A binder for this site on a bacterial DUF86 domain-containing protein has a mixed surface to satisfy. The site is mostly helical, and its nonpolar side chains lie among acids, amides and lysines. Covering the nonpolar parts is favorable, but any polar group buried along the way needs a new partner to replace the water it loses.

The target sequence is: MSQRDDLVYIRHMIDTANKAIDFVAGLSREDFDNNEQLRLAITHLLQIIGEAARRVSLEFRDTHPEIPWKAIVGMRSKVVHDYLNVDEDVVWNTVKNDLSPLVLELEKLLLKF

The binder is a nanobody (VHH), and it starts as: QVQLQESGGGLVQPGGSLRLSCAASGFTFSDYAMSWVRQAPGEGREWVSAISKDGSHTYYADSVKGRFTIARDNVKNTLYLLMDSLKSDDTAVYYCARSLFVIFPNEDNVIWGQGTQVTVSS

The two are predicted to dock like this:
């Protein structure tokens, strides 16, 4: 419940995002579409990122608005439309386009502490 | 001095087409994802489409998939939205928006243009 706890969750977001980026490194959308095990793993990693963001205190989030906290905390809803359906376009585009700039912004944030 | 200036809106009949343009200046255009966002009267903003900084990845809202095409020209610093098969529900002010993210729009970190009106009516 301290600033130290918030920074631990930020580190978890970075580490989990980097793992997801590494899992798809060098792959095409066709490779992704043909690998159900990979899609499930990436979907799980994205949800972990969202859960870590949810555990960052509201005070911390409010002072760092450059991070898209609301969207990240809502990751489960974005990647799973209901309990049975994964949105594969959202999963792919998140990992290929948004995780790298997210990691960069989170790393910049950590340099302040 | 970041500026986004939309153009190409207008009045069109149902089934018609329009091409929107957004001229960007004051920043390195190729470093950012870009989006089209629309707002109908009395409604909230709807993220219509997004394109990654190098143009390799695109996203479309379900309401416009198959009808709209987003594109960018990083030499001319211009974002485009080609709108086909327009419907009355497409009537809105369309905004060009700069962000770092394709999927994670964050209204607090987004730079907006002034918007261009698209009206679809018979």
């Amino acid at each position: 419940m301290s600033q130290r706890d918030d920074l631990v969750y930020i580190r978890h977001m970075i580490d989990t995002a980097n793992k997801a980026i590494d899992f798809v490194a060098g792959l095409s959308r066709e490779d992704f579409d043909n690998n159900e095990q990979l899609r499930l793993a990436i979907t799980h990693l994205l949800q972990i990122i969202g859960e870590a963001a949810r555990r960052v205190s509201l005070e911390f989030r409010d002072t760092h608005p450059e991070i898209p906290w609301k969207a990240i905390v809502g990751m489960r809803s974005k990647v799973v439309h209901d309990y049975l359906n994964v949105d594969e376009d959202v999963v792919w585009n998140t990992v290929k386009n948004d995780l790298s700039p997210l990691v960069l912004e989170l790393e910049k944030l950590l340099l302040k502490f | 001095q970041v500026q986004l200036q939309e153009s190409g809106g207008g009045l069109v009949q149902p089934g018609g087409s329009l091409r929107l343009s957004c001229a960007a200046s004051g920043f390195t255009f190729s470093d950012y994802a870009m989006s089209w966002v629309r707002q109908a009267p009395g409604e909230g903003r709807e993220w219509v489409s997004a394109i990654s900084k190098d143009g390799s990845h695109t996203y479309y809202a379900d309401s416009v998939k198959g009808r709209f095409t987003i594109a960018r020209d990083n030499v001319k610093n211009t974002l485009y939205l080609l709108m086909d098969s327009l419907k009355s529900d497409d009537t809105a002010v369309y905004y060009c928006a700069r962000s770092l993210f394709v999927i994670f729009p964050n209204e607090d970190n987004v730079i907006w243009g002034q918007g261009t009106q698209v009206t679809v009516s018979s």

All structures and outcomes here come from a structural model, so they are plausible predictions that no experiment has checked. Residues are numbered sequentially along each chain, not by an antibody scheme. Each variant is made from, and compared with, the parent sequence, meaning the best design so far.

## Variant 1: positions 58 and 104

T58->N/F104->E gives a predicted loss. In the parent sequence, T58 in CDR2 only grazes target N93. F104 in CDR3 rests its ring against target P68, A71, I72, M75, T94 and D98, while its backbone hydrogen-bonds to D98. The variant has no reliable pose. Burying a carboxylate in that largely nonpolar patch is the likelier cause, though the two swaps are not separated.

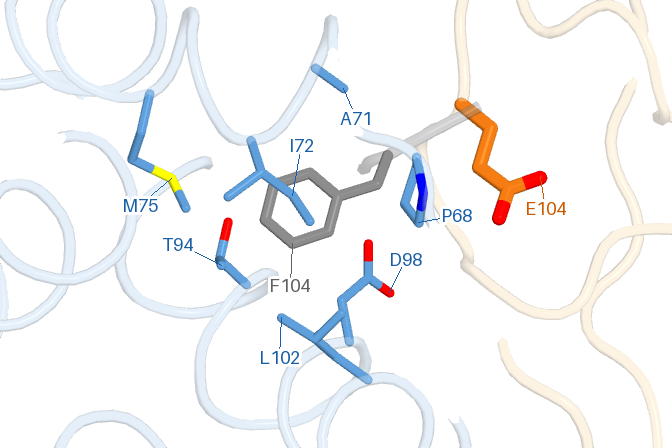
F104->E overlaid on the parent pose near target P68, A71, I72 and M75, with the old side chain gray, the new one orange and target residues blue. Only one of the repeated predictions is pictured each time, with dashes for its possible hydrogen bonds; a bond that most other predictions lack is treated as absent in the text.

## Variant 2: positions 101 and 104

With F101->R/F104->Q, computed binding goes down. Binder F101, also in CDR3, normally lies against target P68, D98, P101 and L102. Two rings give way to flexible polar side chains, and the model cannot place the binder with confidence, probably because so much nonpolar packing is removed.

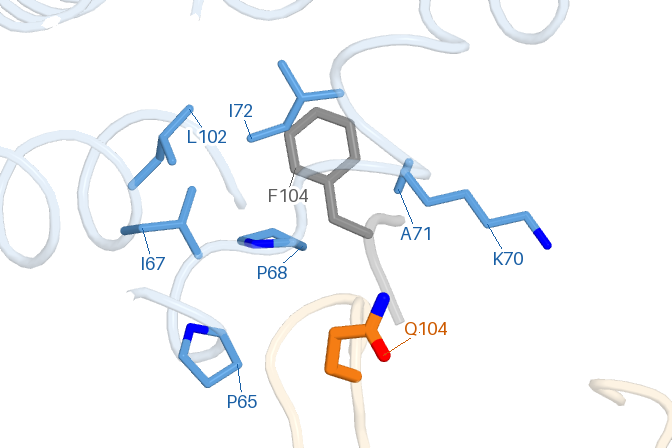
F104->Q laid onto the parent pose, beside target P68, K70, A71 and I72.

## Variant 3: positions 58 and 101

The modelled interface deteriorates with T58->N/F101->N. No dependable pose emerges, although binder F104 is intact. Asparagine is small and polar, a poor substitute for a ring that covers two prolines and a leucine on the target, but the CDR2 swap could also contribute.

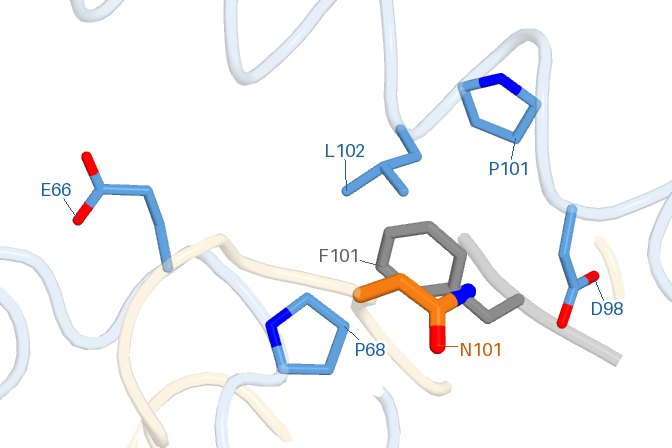
F101->N superimposed on the parent pose, with target P68, D98, P101 and L102.

## Variant 4: positions 102 and 106

V102->K/N106->Y, both in CDR3, brings a predicted loss. Binder V102 sits against target N97 and makes a backbone hydrogen bond to D98, while binder N106 skims the target loop from P65 to P68. The new contacts are uncertain. A long, charged lysine might disturb the backbone bond, or tyrosine might fit poorly beside the loop.

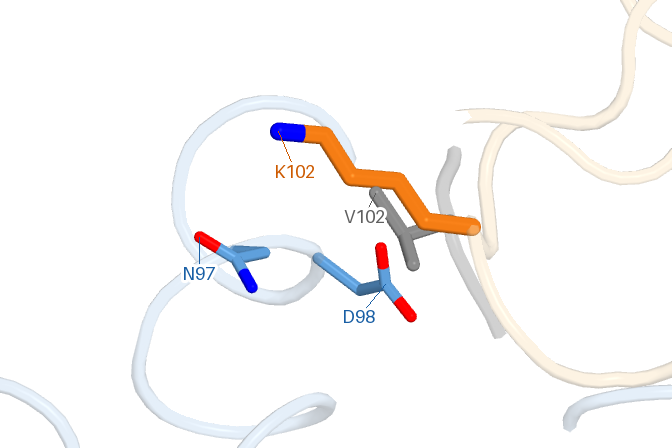
V102->K next to target N97 and D98.

## Variant 5: position 101

F101->N alone sends computed binding down. The ring that covered target P68, P101 and L102 is gone, and the binder no longer docks convincingly. This swap is therefore enough to account for the loss in variant 3, which leaves the effect of T58->N unknown.

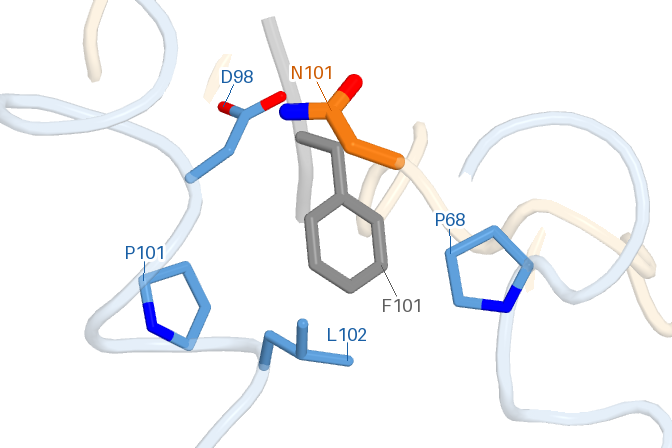
F101->N placed on the parent pose, among target P68, D98, P101 and L102.

## Variant 6: positions 102 and 109

A predicted loss follows V102->H/N109->L. Binder N109, in CDR3, has no stable contact in the parent sequence, and the variant's placement is unresolved. Suspicion falls mainly on histidine, which is bulkier and more polar than the valine beside target N97.

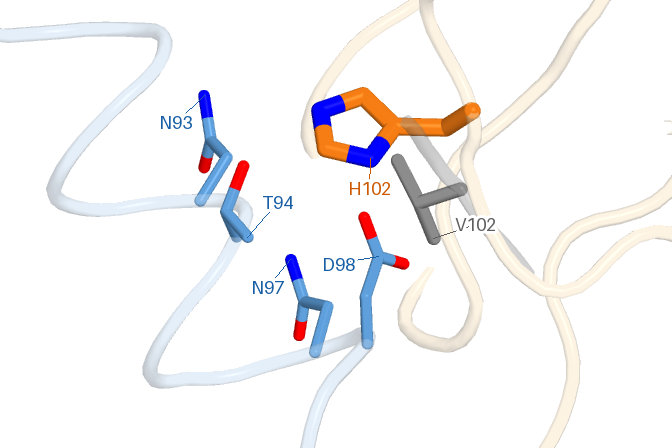
V102->H with target N93, T94, N97 and D98.

## Variant 7: positions 58 and 100

Computed binding drops with T58->L/L100->Y. Both original residues are peripheral: binder T58 brushes target N93, and L100 in CDR3 brushes target P101 and E105. Larger side chains could in principle add contact, but here they yield no trustworthy pose, and the old contacts do not explain why.

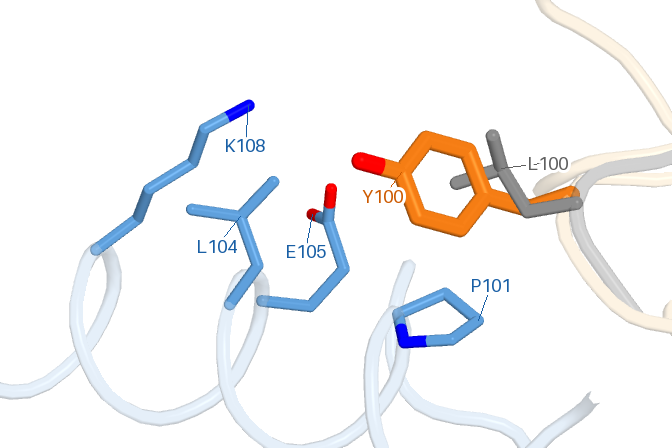
L100->Y overlaid on the parent pose, near target P101, L104, E105 and K108.

## Variant 8: positions 52 and 102

Under S52->T/V102->N, the modelled interface deteriorates. Both positions face target N97, with S52 in CDR2 only just reaching it. The model settles on no clear arrangement. Valine's branched side chain favors an extended backbone, so replacing it may loosen the bond to target D98, although the threonine cannot be cleared.

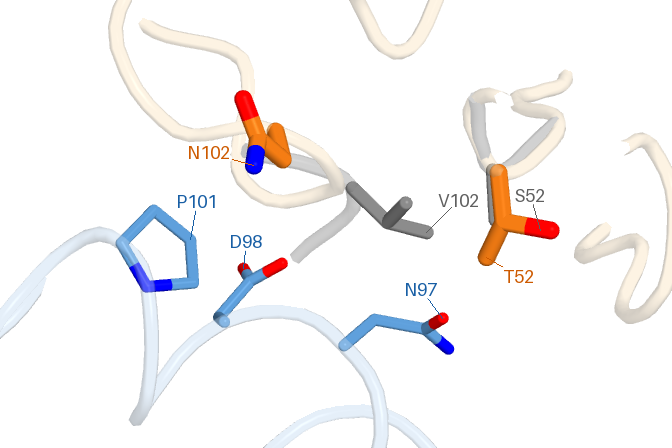
S52->T/V102->N laid onto the parent pose, with target N97, D98 and P101.

## Variant 9: positions 101 and 104

F101->I/F104->H results in a predicted loss. The two phenylalanines normally flank target P68, and without them the pose is in doubt. Isoleucine is nonpolar but has no flat face, whereas histidine is flat but more polar, so each may lack something its position needs.

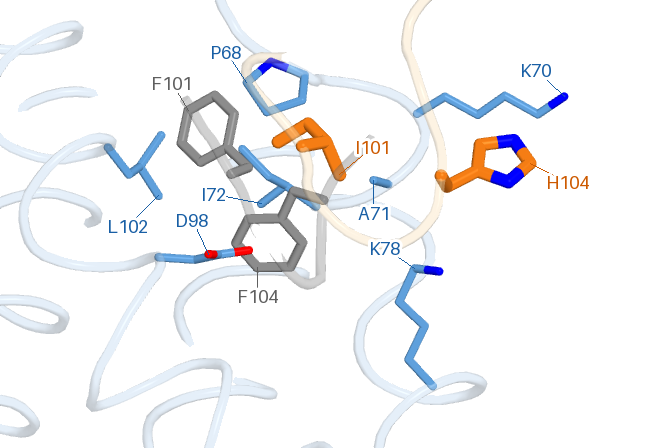
F101->I/F104->H superimposed on the parent pose, around target P68, A71, I72, D98 and L102.

## Variant 10: positions 104 and 109

With F104->N/N109->Y, computed binding falls. The binder loses a well-packed ring and acquires one at a position with no steady contact, and no credible pose results. An amide probably suits the patch around target A71 and I72 poorly, in line with the other polar replacements for binder F104.

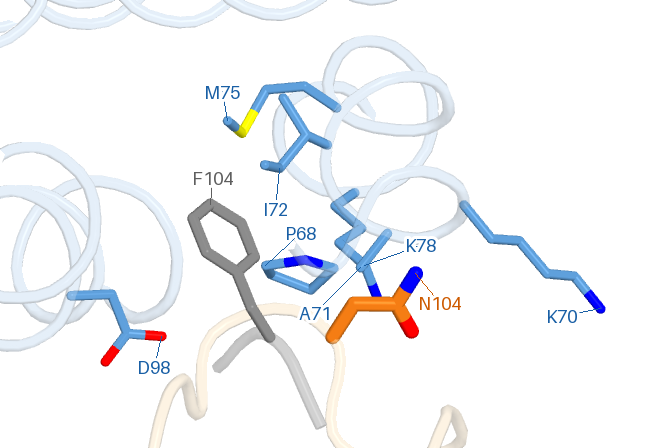
F104->N placed on the parent pose, facing target P68, A71, I72 and M75.

## Variant 11: positions 100 and 104

L100->K/F104->L produces a large predicted gain. Binder K100 now lies against target E105, where the opposite charges plausibly help. L104 keeps the packing on target P68, A71, I72 and D98 and the backbone bond to D98, while giving up M75 and T94. This suggests that position 104 needs nonpolar character more than a ring.

Elsewhere, binder H57 gains a hydrogen bond to target N97, and binder N109 settles against target P68. Neither swap can take sole credit, and both carry forward in the new parent sequence.

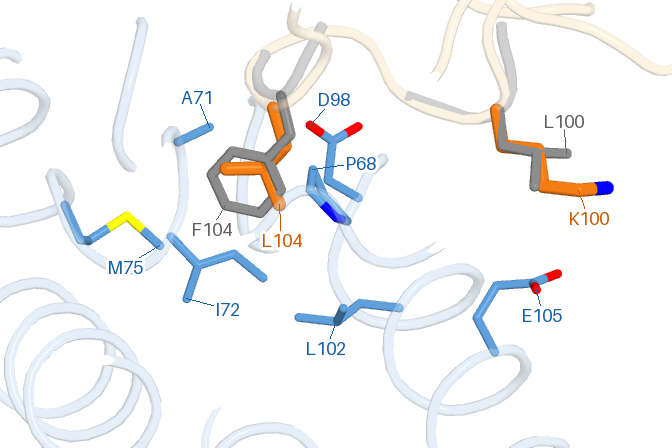
L100->K/F104->L with target P68, A71, I72, D98 and E105.

## Variant 12: position 101

The modelled interface deteriorates sharply with F101->T. Threonine is probably too short and polar to span target P68, P101 and L102 as the ring does, and the binder has no well-defined position. The new parent sequence thus remains sensitive at this residue.

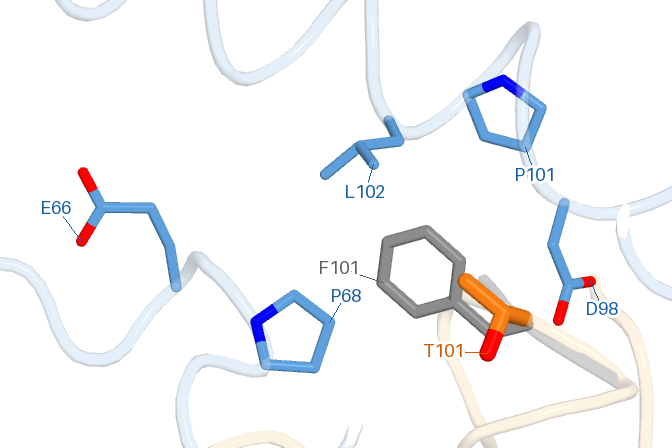
F101->T overlaid on the parent pose, near target P68, D98, P101 and L102.

## Variant 13: positions 100 and 103

K100->I/I103->D causes a large predicted loss. In the parent sequence, binder K100 meets target E105, while I103 in CDR3 contacts target V90 and N93 and bonds to D98 through its backbone. The variant cannot be placed reliably. Aspartate would bring negative charge close to target D98, and isoleucine removes the positive charge beside E105, so either could be responsible.

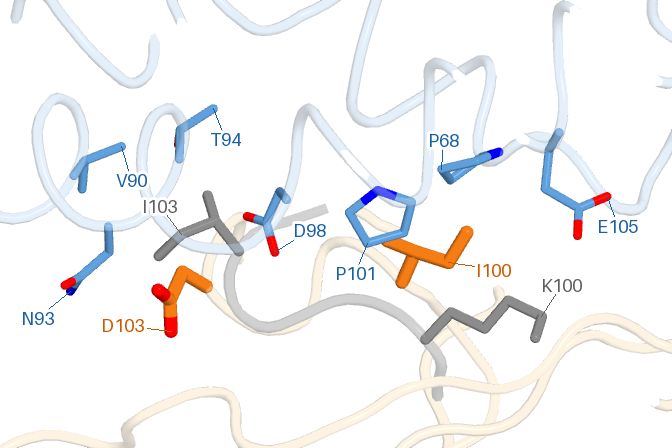
K100->I/I103->D with target V90, N93, D98 and E105.

## Variant 14: positions 52 and 102

Computed binding goes down steeply with S52->T/V102->K. Binder V102 rests on both N93 and N97 of the target in this parent sequence, and the variant gives no firm pose. Lysine, histidine and asparagine at 102 all accompany losses. That points to a preference for compact valine, though each comes with a second swap.

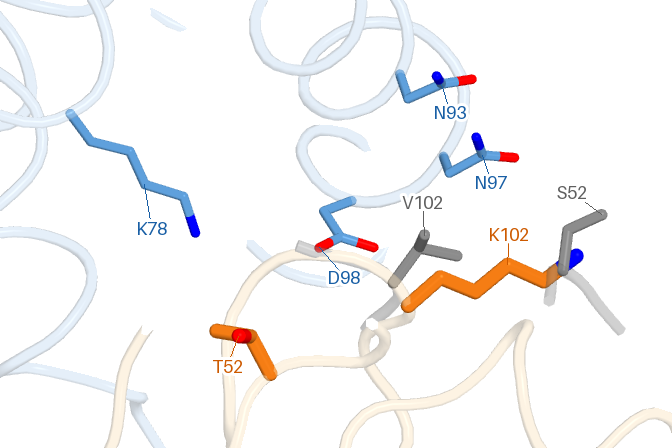
S52->T/V102->K beside target K78, N93, N97 and D98.

## Variant 15: positions 59 and 108

Y59->M/D108->Y leads to a large predicted loss. M59 in CDR2 still touches target V90, as the tyrosine did. Y108 in CDR3 packs against target P65 and E66, where aspartate hardly reached P65.

The cost seems to lie elsewhere. The salt bridge from framework K65 to target D89 disappears, as does the contact of binder N109 with target P68. Binder H57 shifts onto target W92 and N93, trading its hydrogen bond to N97 for one to N93. New local packing may therefore pull other parts of an interface out of place.

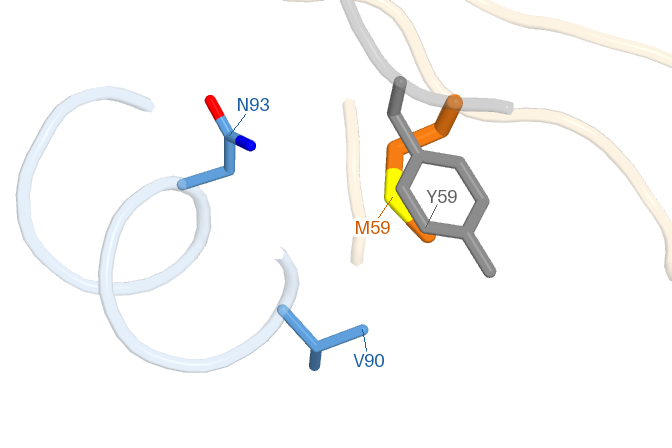
Y59->M next to target V90 and N93.

## Variant 16: positions 59 and 108

With Y59->F/D108->N, the modelled interface deteriorates severely. These conservative swaps remove a hydroxyl from the ring on target V90 and a charge near target P65, yet the pose becomes uncertain. The old contacts offer no explanation for so large an effect.

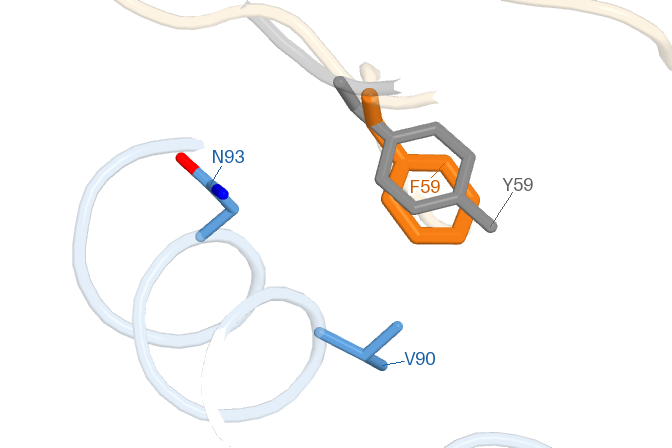
Y59->F beside target V90 and N93.

## Variant 17: position 101

F101->Y yields a predicted gain. Tyrosine covers the same target residues as phenylalanine: P68, D98, P101 and L102. Keeping the ring probably explains why this swap is tolerated where asparagine and threonine are not, but no new hydrogen bond appears to account for the improvement. Y101 joins the parent sequence.

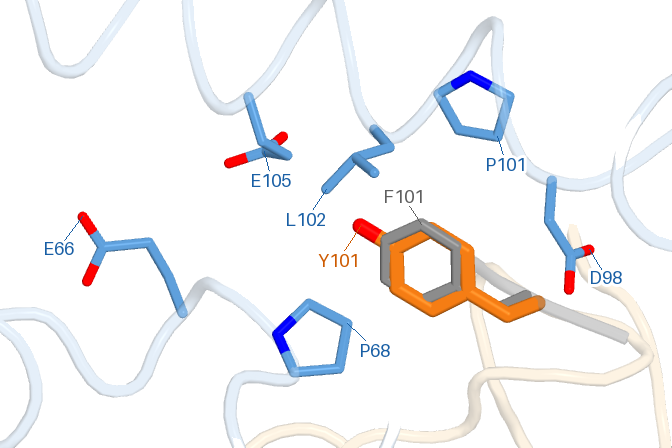
F101->Y among target E66, P68, D98, P101, L102 and E105.

## Variant 18: positions 57 and 106

Computed binding goes up with H57->S/N106->E. In CDR2, histidine's packing on target W92 and N97 gives way to a serine hydrogen bond to N97. Binder N106 only grazed target P68, whereas E106 packs against P68, K70 and A71 and hydrogen-bonds to the backbone of the last two.

Target K70 and A71 lie at the start of a helix, where free backbone NH groups generally welcome a carboxylate, and glutamate's length may let it reach them. Binder L104 loses a contact with target M75, one that comes and goes between models. The swaps are not tested separately, and both are kept.

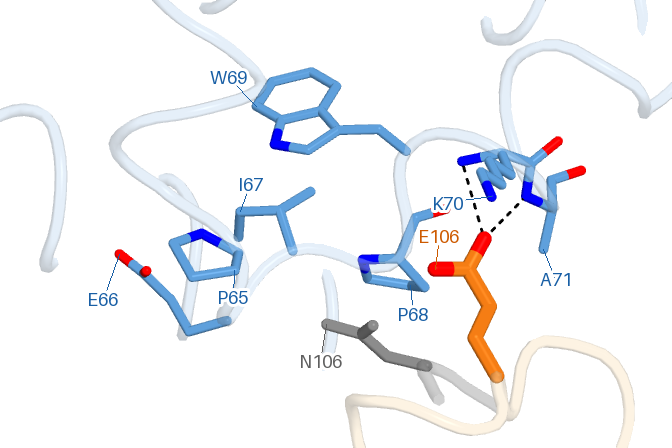
N106->E beside target P68, W69, K70 and A71.

## What the predictions favor

The best design overall is variant 18, which carries H57->S/L100->K/F101->Y/F104->L/N106->E. It shows a large predicted gain over the start, and its interface is modelled with confidence.

Its sequence is: QVQLQESGGGLVQPGGSLRLSCAASGFTFSDYAMSWVRQAPGEGREWVSAISKDGSSTYYADSVKGRFTIARDNVKNTLYLLMDSLKSDDTAVYYCARSKYVILPEEDNVIWGQGTQVTVSS

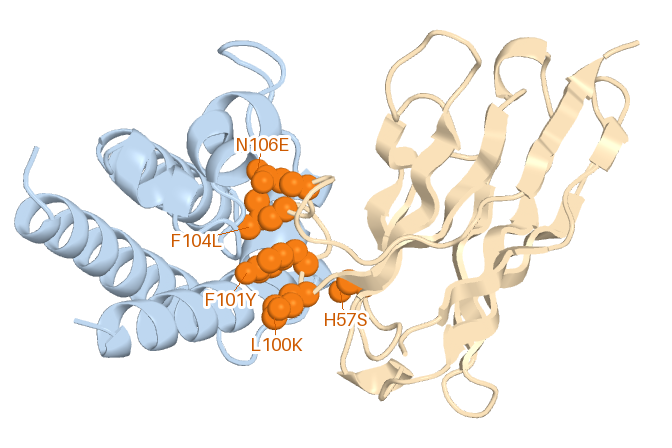
The whole final complex, with the target pale blue, the binder pale orange and the side chains that differ from the start as orange spheres.

Binder residues 101 to 104 carry the modelled interface, with the backbone of 102 to 104 hydrogen-bonded to target D98. The predictions favor an aromatic ring at 101, preferably tyrosine, over target P68, P101 and L102. They also favor valine at 102, isoleucine at 103 and a nonpolar residue such as leucine at 104.

Around this core, the favored side chains are polar, though the evidence comes from paired swaps: lysine at 100 beside target E105, glutamate at 106 against the backbone of target K70 and A71, and serine at 57 bonded to target N97. The predictions also support keeping binder Y59 and D108, along with the salt bridge from binder K65 to target D89.

They argue against charged or small polar side chains at 101 to 104, and against added bulk at the rim when it comes at the expense of existing contacts.